# A nanobody against a DUF6504 family protein

A tryptophan on a short helix is the landmark of this site on the target, a DUF6504 family protein from Rhodobacterales. Near it lie an aspartate-rich loop and strands bearing aromatic side chains. All structures and outcomes here come from computation, and none has been confirmed by experiment.

Target sequence: MPRPLLLWRPEPVTAPDTPRPPRTFRWRGRDWQASAQTGPERIAPEWWLDDPDWRSGPRDYWRVDTDRGERLWLFYAHGGATSSGWFCQGSFA

Starting nanobody: EVQLQASGGGFVQPGGSLRLSCAASGYIGSLLGVGWFRQAPGKEREFVSAINVRRGSSTYYADSVKGRFTISRDNSKNTVYLQMNSLRAEDTATYYCAPVLGITESGKPLVFDYWGQGTQVTVSS

Predicted structure:
Amino acid sequence: MPRPLLLWRPEPVTAPDTPRPPRTFRWRGRDWQASAQTGPERIAPEWWLDDPDWRSGPRDYWRVDTDRGERLWLFYAHGGATSSGWFCQGSFA
Amino acid sequence: EVQLQASGGGFVQPGGSLRLSCAASGYIGSLLGVGWFRQAPGKEREFVSAINVRRGSSTYYADSVKGRFTISRDNSKNTVYLQMNSLRAEDTATYYCAPVLGITESGKPLVFDYWGQGTQVTVSS
Repeated sequence: MPRPLLLWRPEPVTAPDTPRPPRTFRWRGRDWQASAQTGPERIAPEWWLDDPDWRSGPRDYWRVDTDRGERLWLFYAHGGATSSGWFCQGSFA
Repeated sequence: EVQLQASGGGFVQPGGSLRLSCAASGYIGSLLGVGWFRQAPGKEREFVSAINVRRGSSTYYADSVKGRFTISRDNSKNTVYLQMNSLRAEDTATYYCAPVLGITESGKPLVFDYWGQGTQVTVSS
């Protein structure tokens, strides 16, 4: 059973740069396949209004179940002051 | 990994007050927000309140507790508090704290489905 993991600095995920969640992606040197994807959920801007770490623009969070039985929080960053793309914020059972 | 431990529950009369604590330990640098949730027997777990623990003072409250409950934090103690005033019988529940990524634009907390032990609050005359 994987333990919960919340990444302070989200890690990039190799996937097409599009808001649609990837069916396959590379993360932490491994290839992953999504078996289910639930989302998007956009966090309200006021939640992070005074946090400089939110310079990546809006984030669309997706709960992604993998074929290995893990659950991942992925998000698509729309690329405010930084590059757009897919990131992983963590995993949980 | 980060661990959150709720404490401070007890018995209280209607109209009374109680303060719950949520102590963080482990890899606390990963913690973004903390939310309080409660569950009475036979009911689904419901959201109570959340606070951004990184910077600022962003807070959110369920309608049922607005004006009565106050969430706060003490970063020097790595602890989040829930001050509960004007308690009612319907506030009786087991209270849990959990990591929260944030509150969505629709007012929904984004939370991990991974729950620790809670603390019992009983409001009874």

Residues are numbered sequentially along each chain, not by an antibody scheme. Every mutation is in the binder, and each design is built on and compared with the incumbent, the best design so far.

## CDR1 and the target's N-terminal segment

With Ser30Leu, is the binder predicted to hold the target more firmly?

Result: No, about as firmly as before, so the incumbent stays. Serine in CDR1 hydrogen-bonds to the backbone of target Leu6 and rests against Leu6 and Trp8. Leucine gives up that bond and lies against target Trp8 and Arg9, apparently an even trade.

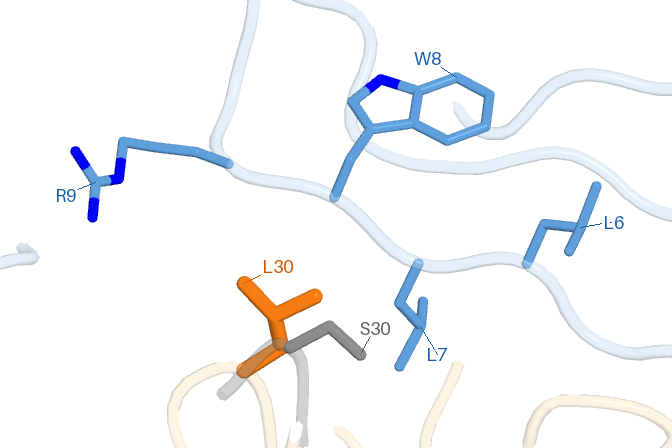
Ser30Leu beside target Leu6, Leu7, Trp8 and Arg9, with the old side chain gray, the new one orange and target residues blue. Only one of the repeated predictions is pictured each time, with dashes for its possible hydrogen bonds; the description keeps to bonds found in a majority of the models.

Would Ser30Ala be expected to beat the incumbent at binding?

Result: Probably not; they come out even, and serine stays. Alanine also lacks the hydrogen bond but touches target Leu7 and Trp8. Since a small and a large replacement both pass, the bond seems dispensable.

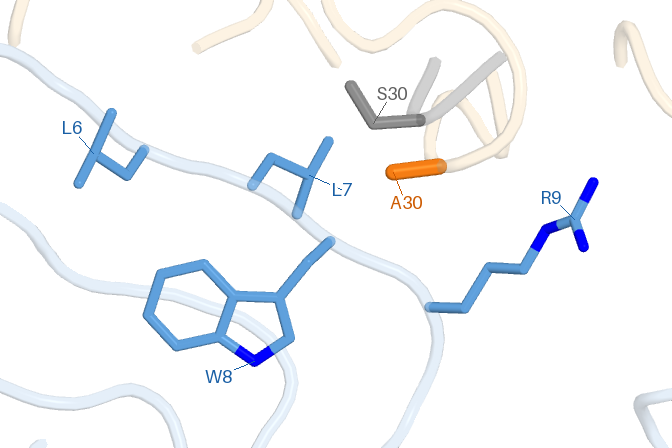
Ser30Ala with target Leu6, Leu7, Trp8 and Arg9.

## Around the target's Trp47

How does Gly102Phe alter the way the binder recognises the target?

Result: Predicted recognition worsens sharply. This CDR3 glycine only grazes target Ile43 and Trp47, and the variant cannot be placed reliably. The loop may have no room for a ring, or may need a backbone shape that glycine allows.

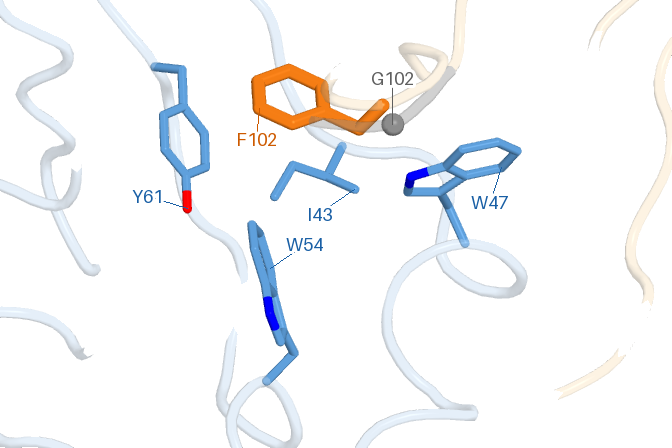
Gly102Phe with target Ile43, Trp47, Trp54 and Tyr61.

Does Asn52Leu give the binder a firmer modelled hold?

Result: No, a weaker one. Asparagine in CDR2 lies against target Trp47 and hydrogen-bonds to its backbone. The variant's position on the target is uncertain, but leucine, though similar in size, has no polar group to make that bond.

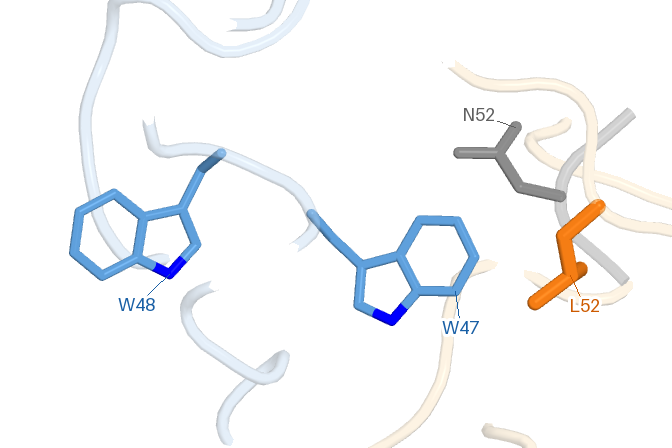
Asn52Leu with target Trp47 and Trp48.

If Gly33Pro were built, would it be expected to outdo the incumbent?

Result: Probably not; it falls short. Glycine in CDR1 brushes target Trp47, and with proline no dependable binding arrangement emerges. A side chain here may crowd the approach to the tryptophan.

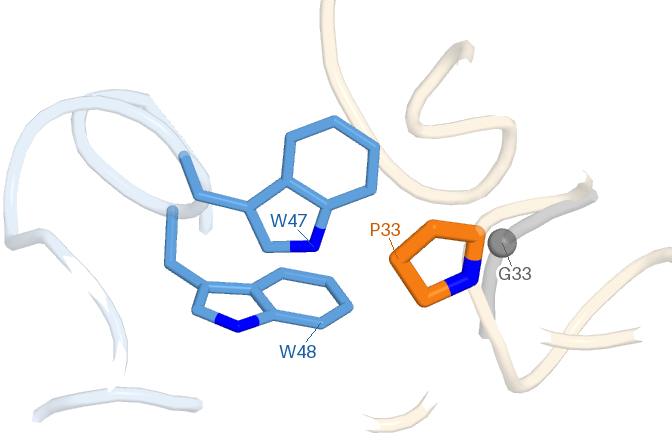
Gly33Pro, laid onto the earlier design's pose, with target Trp47 and Trp48.

## CDR3 and the target's aromatic strands

What does Phe112Thr do to recognition of the target?

Result: Predicted recognition improves, and this design becomes the incumbent. Phenylalanine sits against target Leu6, Trp73 and Phe92. Threonine keeps Leu6 and Phe92, leaves Trp73 and reaches Pro4.

Over in CDR2, binder Arg55 gains a salt bridge with target Asp53, and the backbone of binder Ser57 bonds to target Asp50. The smaller side chain may let the whole binder settle better.

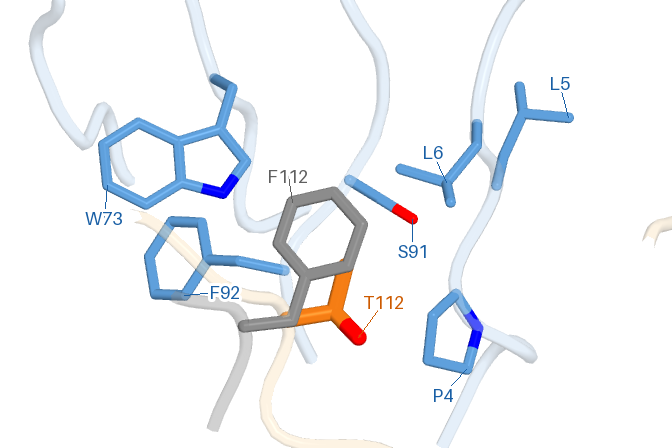
Phe112Thr with target Pro4, Leu5, Leu6, Trp73, Ser91 and Phe92.

With Leu101Glu, is the binder predicted to grip more firmly?

Result: No, far less firmly. Leucine in CDR3 nestles against target Tyr61, Trp73 and Gln89, whereas the variant has no reliable placement. Burying a charge against this largely aromatic patch is probably costly.

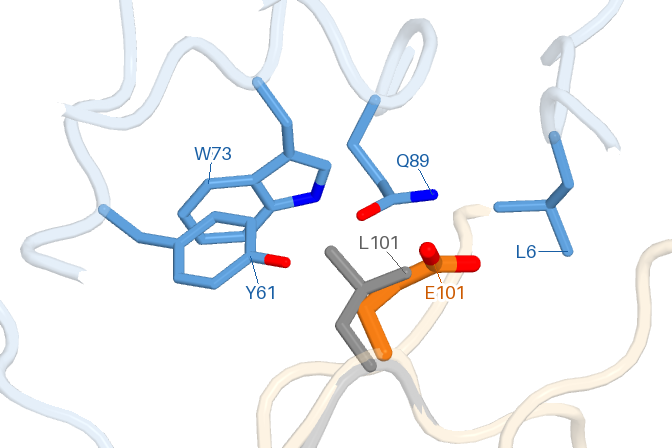
Leu101Glu, laid onto the earlier design's pose, with target Leu6, Tyr61, Trp73 and Gln89.

## The target's helix and the loop after it

Would Ser57Asn be expected to bind better than the incumbent?

Result: Probably not; it falls far short. This CDR2 serine hydrogen-bonds to target Asp50 through both backbone and side chain, while asparagine hardly reaches it. Polarity alone seems insufficient: the short hydroxyl probably supplies the geometry the aspartate needs.

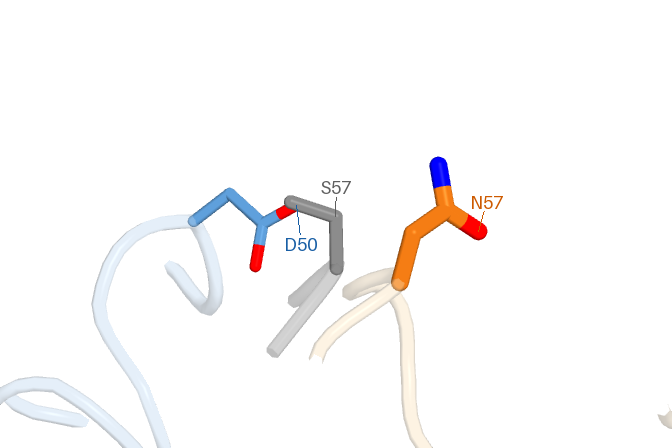
Ser57Asn with target Asp50.

How does Ala50Gly change recognition?

Result: Predicted recognition becomes much worse. Both residues make only glancing contact with target Trp47, so direct contacts explain little. Binder Arg55 loses its salt bridge with target Asp53, which may mean that glycine loosens the base of CDR2.

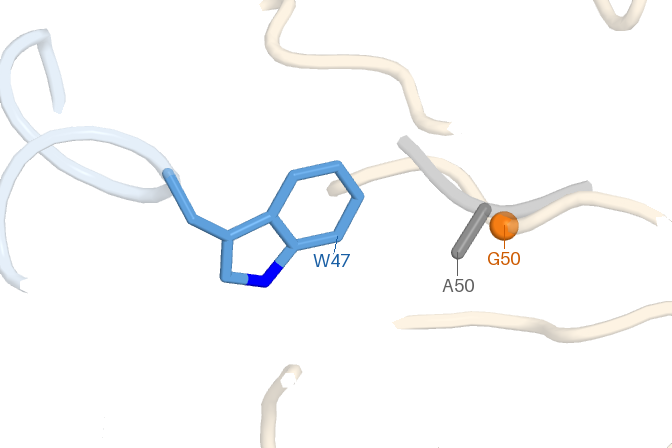
Ala50Gly with target Trp47.

Does Gly33Leu tighten the modelled hold on the target?

Result: No, it weakens it. Leucine reaches target Trp48 and Leu49, which glycine does not. However, binder Asn52 loses its hydrogen bond and packing with target Trp47, and binder Arg55 its salt bridge with target Asp53. As with proline, added bulk here seems to disturb the fit around the tryptophan.

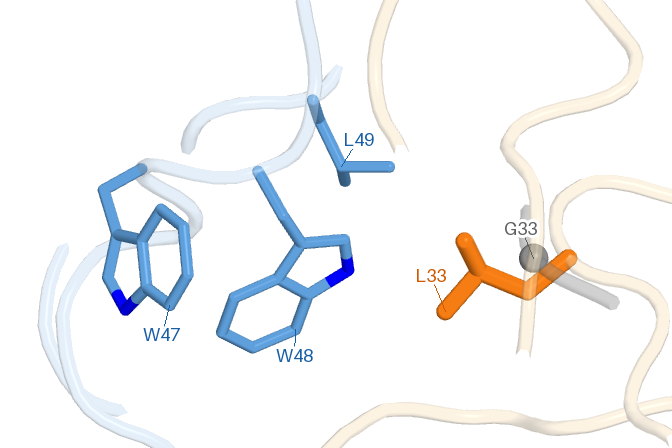
Gly33Leu with target Trp47, Trp48 and Leu49.

## The target's chain termini

If Leu32Pro were built, would it be expected to beat the incumbent?

Result: Most likely, yes, and it takes over as incumbent, keeping Thr112. Leucine in CDR1 only skims target Trp47 and Gln89, whereas proline lies against target Leu7. Binder Leu101 now meets Leu7 too, and the backbone of binder Val111 bonds to target Trp73. The rigid ring may fix CDR1 in a shape that suits this nonpolar surface.

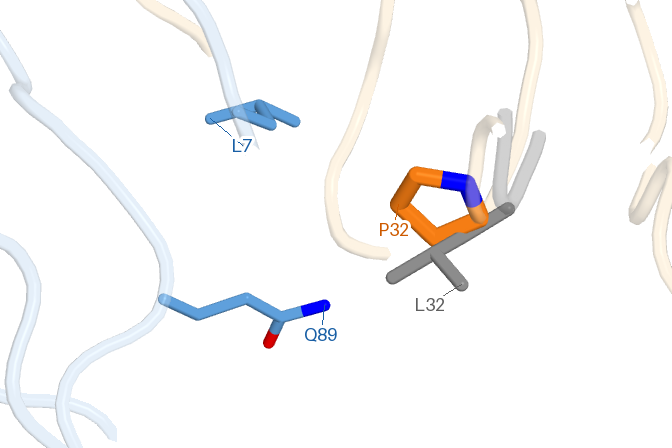
Leu32Pro with target Leu7 and Gln89.

What does Tyr114Val do to the way the target is recognised?

Result: Predicted recognition improves, and Val114 joins Pro32 and Thr112 in the incumbent. Tyrosine leans on target Leu5, while valine makes only faint contact with target Ala93.

The benefit appears to come through its neighbours. Binder Thr112 pairs backbone to backbone with target Ala93, and binder Asp113 swaps a backbone bond with target Phe92 for a salt bridge with target Arg63. Removing the ring may free this stretch of CDR3 to realign.

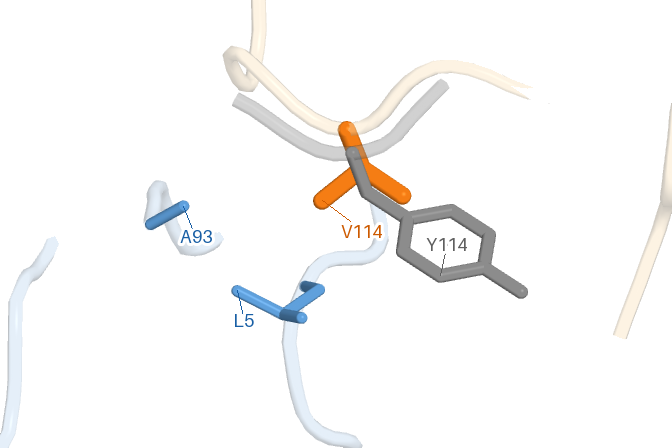
Tyr114Val with target Leu5 and Ala93.

## The target's acidic loops

With Arg55His, is the binder predicted to hold on more firmly?

Result: No, less firmly. Arginine forms a salt bridge with target Asp53, rests on Pro52 and Asp53, and bonds through its backbone to Asp51 and Asp53. Histidine keeps only Pro52, and binder Gly56 and Ser57 also lose backbone bonds to this loop. Shorter and mostly uncharged, it seems a poor partner for clustered aspartates.

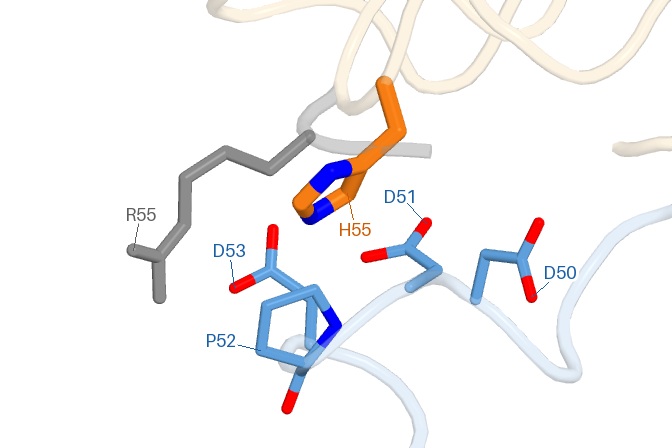
Arg55His with target Asp50, Asp51, Pro52 and Asp53.

Would Leu110Met be expected to surpass the incumbent at binding?

Result: Probably not; it trails by a wide margin. Leucine in CDR3 fits against target Glu41, Ile43, Tyr61 and Trp73. Methionine keeps all but Glu41, while binder Arg54 and Arg55 lose contacts with target Asp53. These changes hardly explain so large a drop, though leucine's branched shape may fit better than a flexible chain.

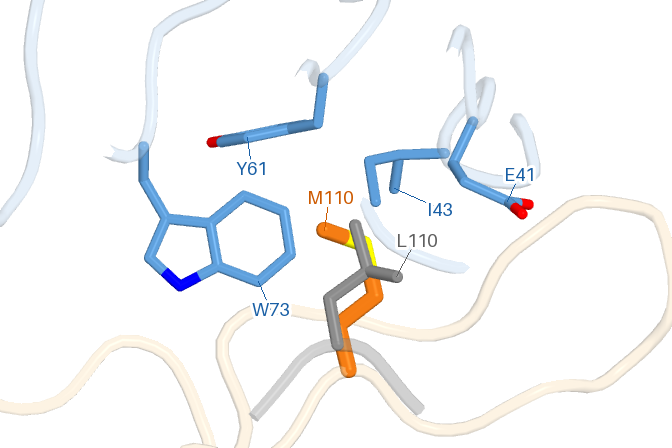
Leu110Met with target Glu41, Ile43, Tyr61 and Trp73.

How does Thr104Leu affect recognition?

Result: Predicted recognition deteriorates greatly. Both side chains touch target Glu41, but with leucine, binder Lys108 loses its salt bridge to that glutamate. Binder Leu110 also parts from target Ile43, and binder Pro32 from target Leu7. A larger, greasier residue beside the charge pair may distort the tip of CDR3.

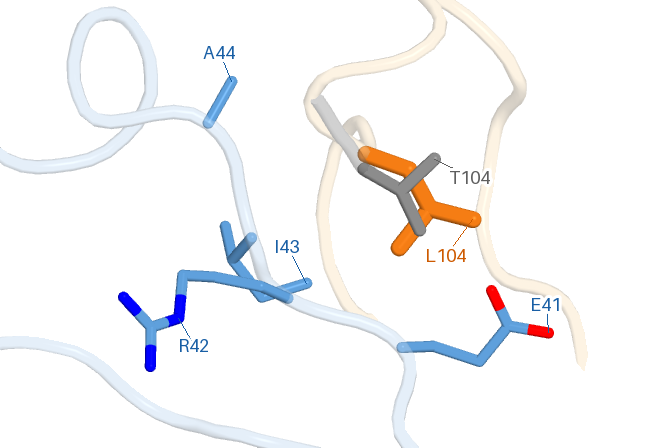
Thr104Leu with target Glu41, Arg42, Ile43 and Ala44.

## CDR1 between the target's Leu7 and Gln89

Does Pro32Val give a firmer modelled hold on the target?

Result: No, a much weaker one. Valine gives up proline's contact with target Leu7 and merely brushes Trp47, Trp54 and Gln89, while binder Val100 loses its packing on target Trp47. Like the original leucine, valine is nonpolar, so proline's advantage probably lies in its ring and constrained backbone.

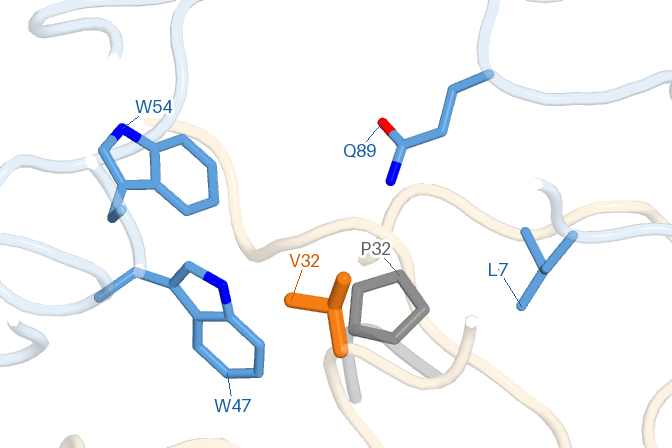
Pro32Val with target Leu7, Trp47, Trp54 and Gln89.

If Pro32Asn were built, would it be expected to outperform the incumbent?

Result: Probably not; it lags far behind. Asparagine gains a hydrogen bond to target Gln89 but leaves Leu7. Binder Arg55 loses its backbone bond to target Asp53, and binder Tyr60 its contact with target Glu46. The new bond apparently cannot replace the fit that proline gives.

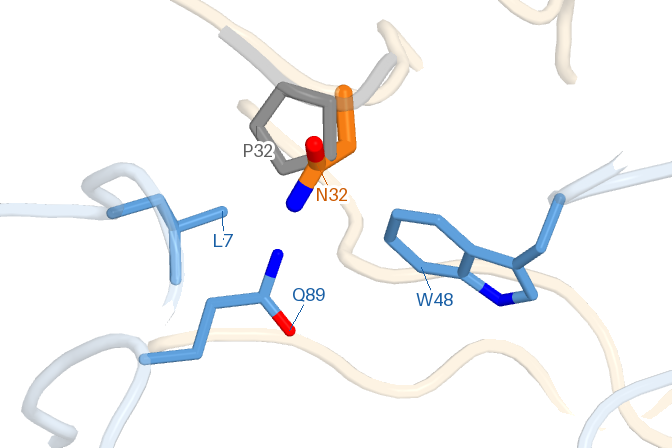
Pro32Asn with target Leu7, Trp48 and Gln89.

## What the target wants from a binder

The best design is Leu32Pro/Phe112Thr/Tyr114Val. It is predicted to bind far better than the starting nanobody, and its interface is modelled with confidence.

Final sequence: EVQLQASGGGFVQPGGSLRLSCAASGYIGSLPGVGWFRQAPGKEREFVSAINVRRGSSTYYADSVKGRFTISRDNSKNTVYLQMNSLRAEDTATYYCAPVLGITESGKPLVTDVWGQGTQVTVSS

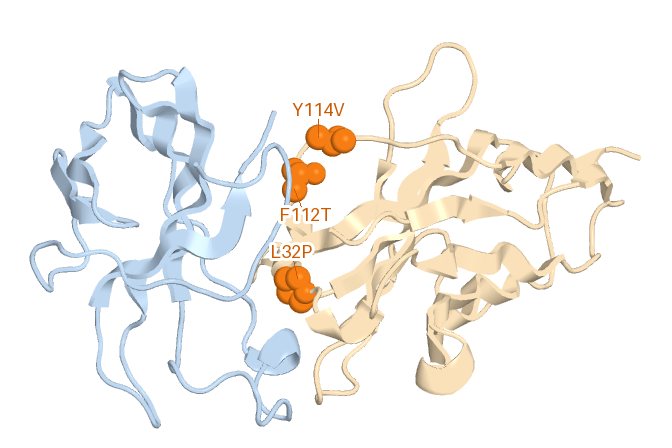
The whole final complex, with the target pale blue, the binder pale orange and the side chains that differ from the start as orange spheres.

The predictions favor a close fit around target Trp47. Binder Asn52, Ser58, Tyr60, Val100 and Ile103 surround it, with Asn52 and Ser58 also bonding to its backbone; of these, only Asn52 is tested. Nearby, binder positions 33 and 102 do best as glycine, and position 50 prefers alanine to glycine.

Against target Tyr61 and Trp73, the predictions favor leucine at binder positions 101 and 110. For the acidic loop from target Asp50 to Asp53, they favor the charge of binder Arg55 and the short hydroxyl of Ser57. Beside target Glu41, binder Thr104 appears to support the salt bridge made by Lys108.

Near the target's termini, they favor proline at binder position 32, against target Leu7, and compact residues in place of aromatic rings at 112 and 114. Binder position 30 tolerates serine, alanine or leucine.

The changes to avoid, by these predictions, are added bulk at the binder's glycines or at 104, a negative charge at 101, and the loss of CDR2's polar contacts. Even mild-looking swaps, such as Ser57Asn and Leu110Met, carry a large predicted cost.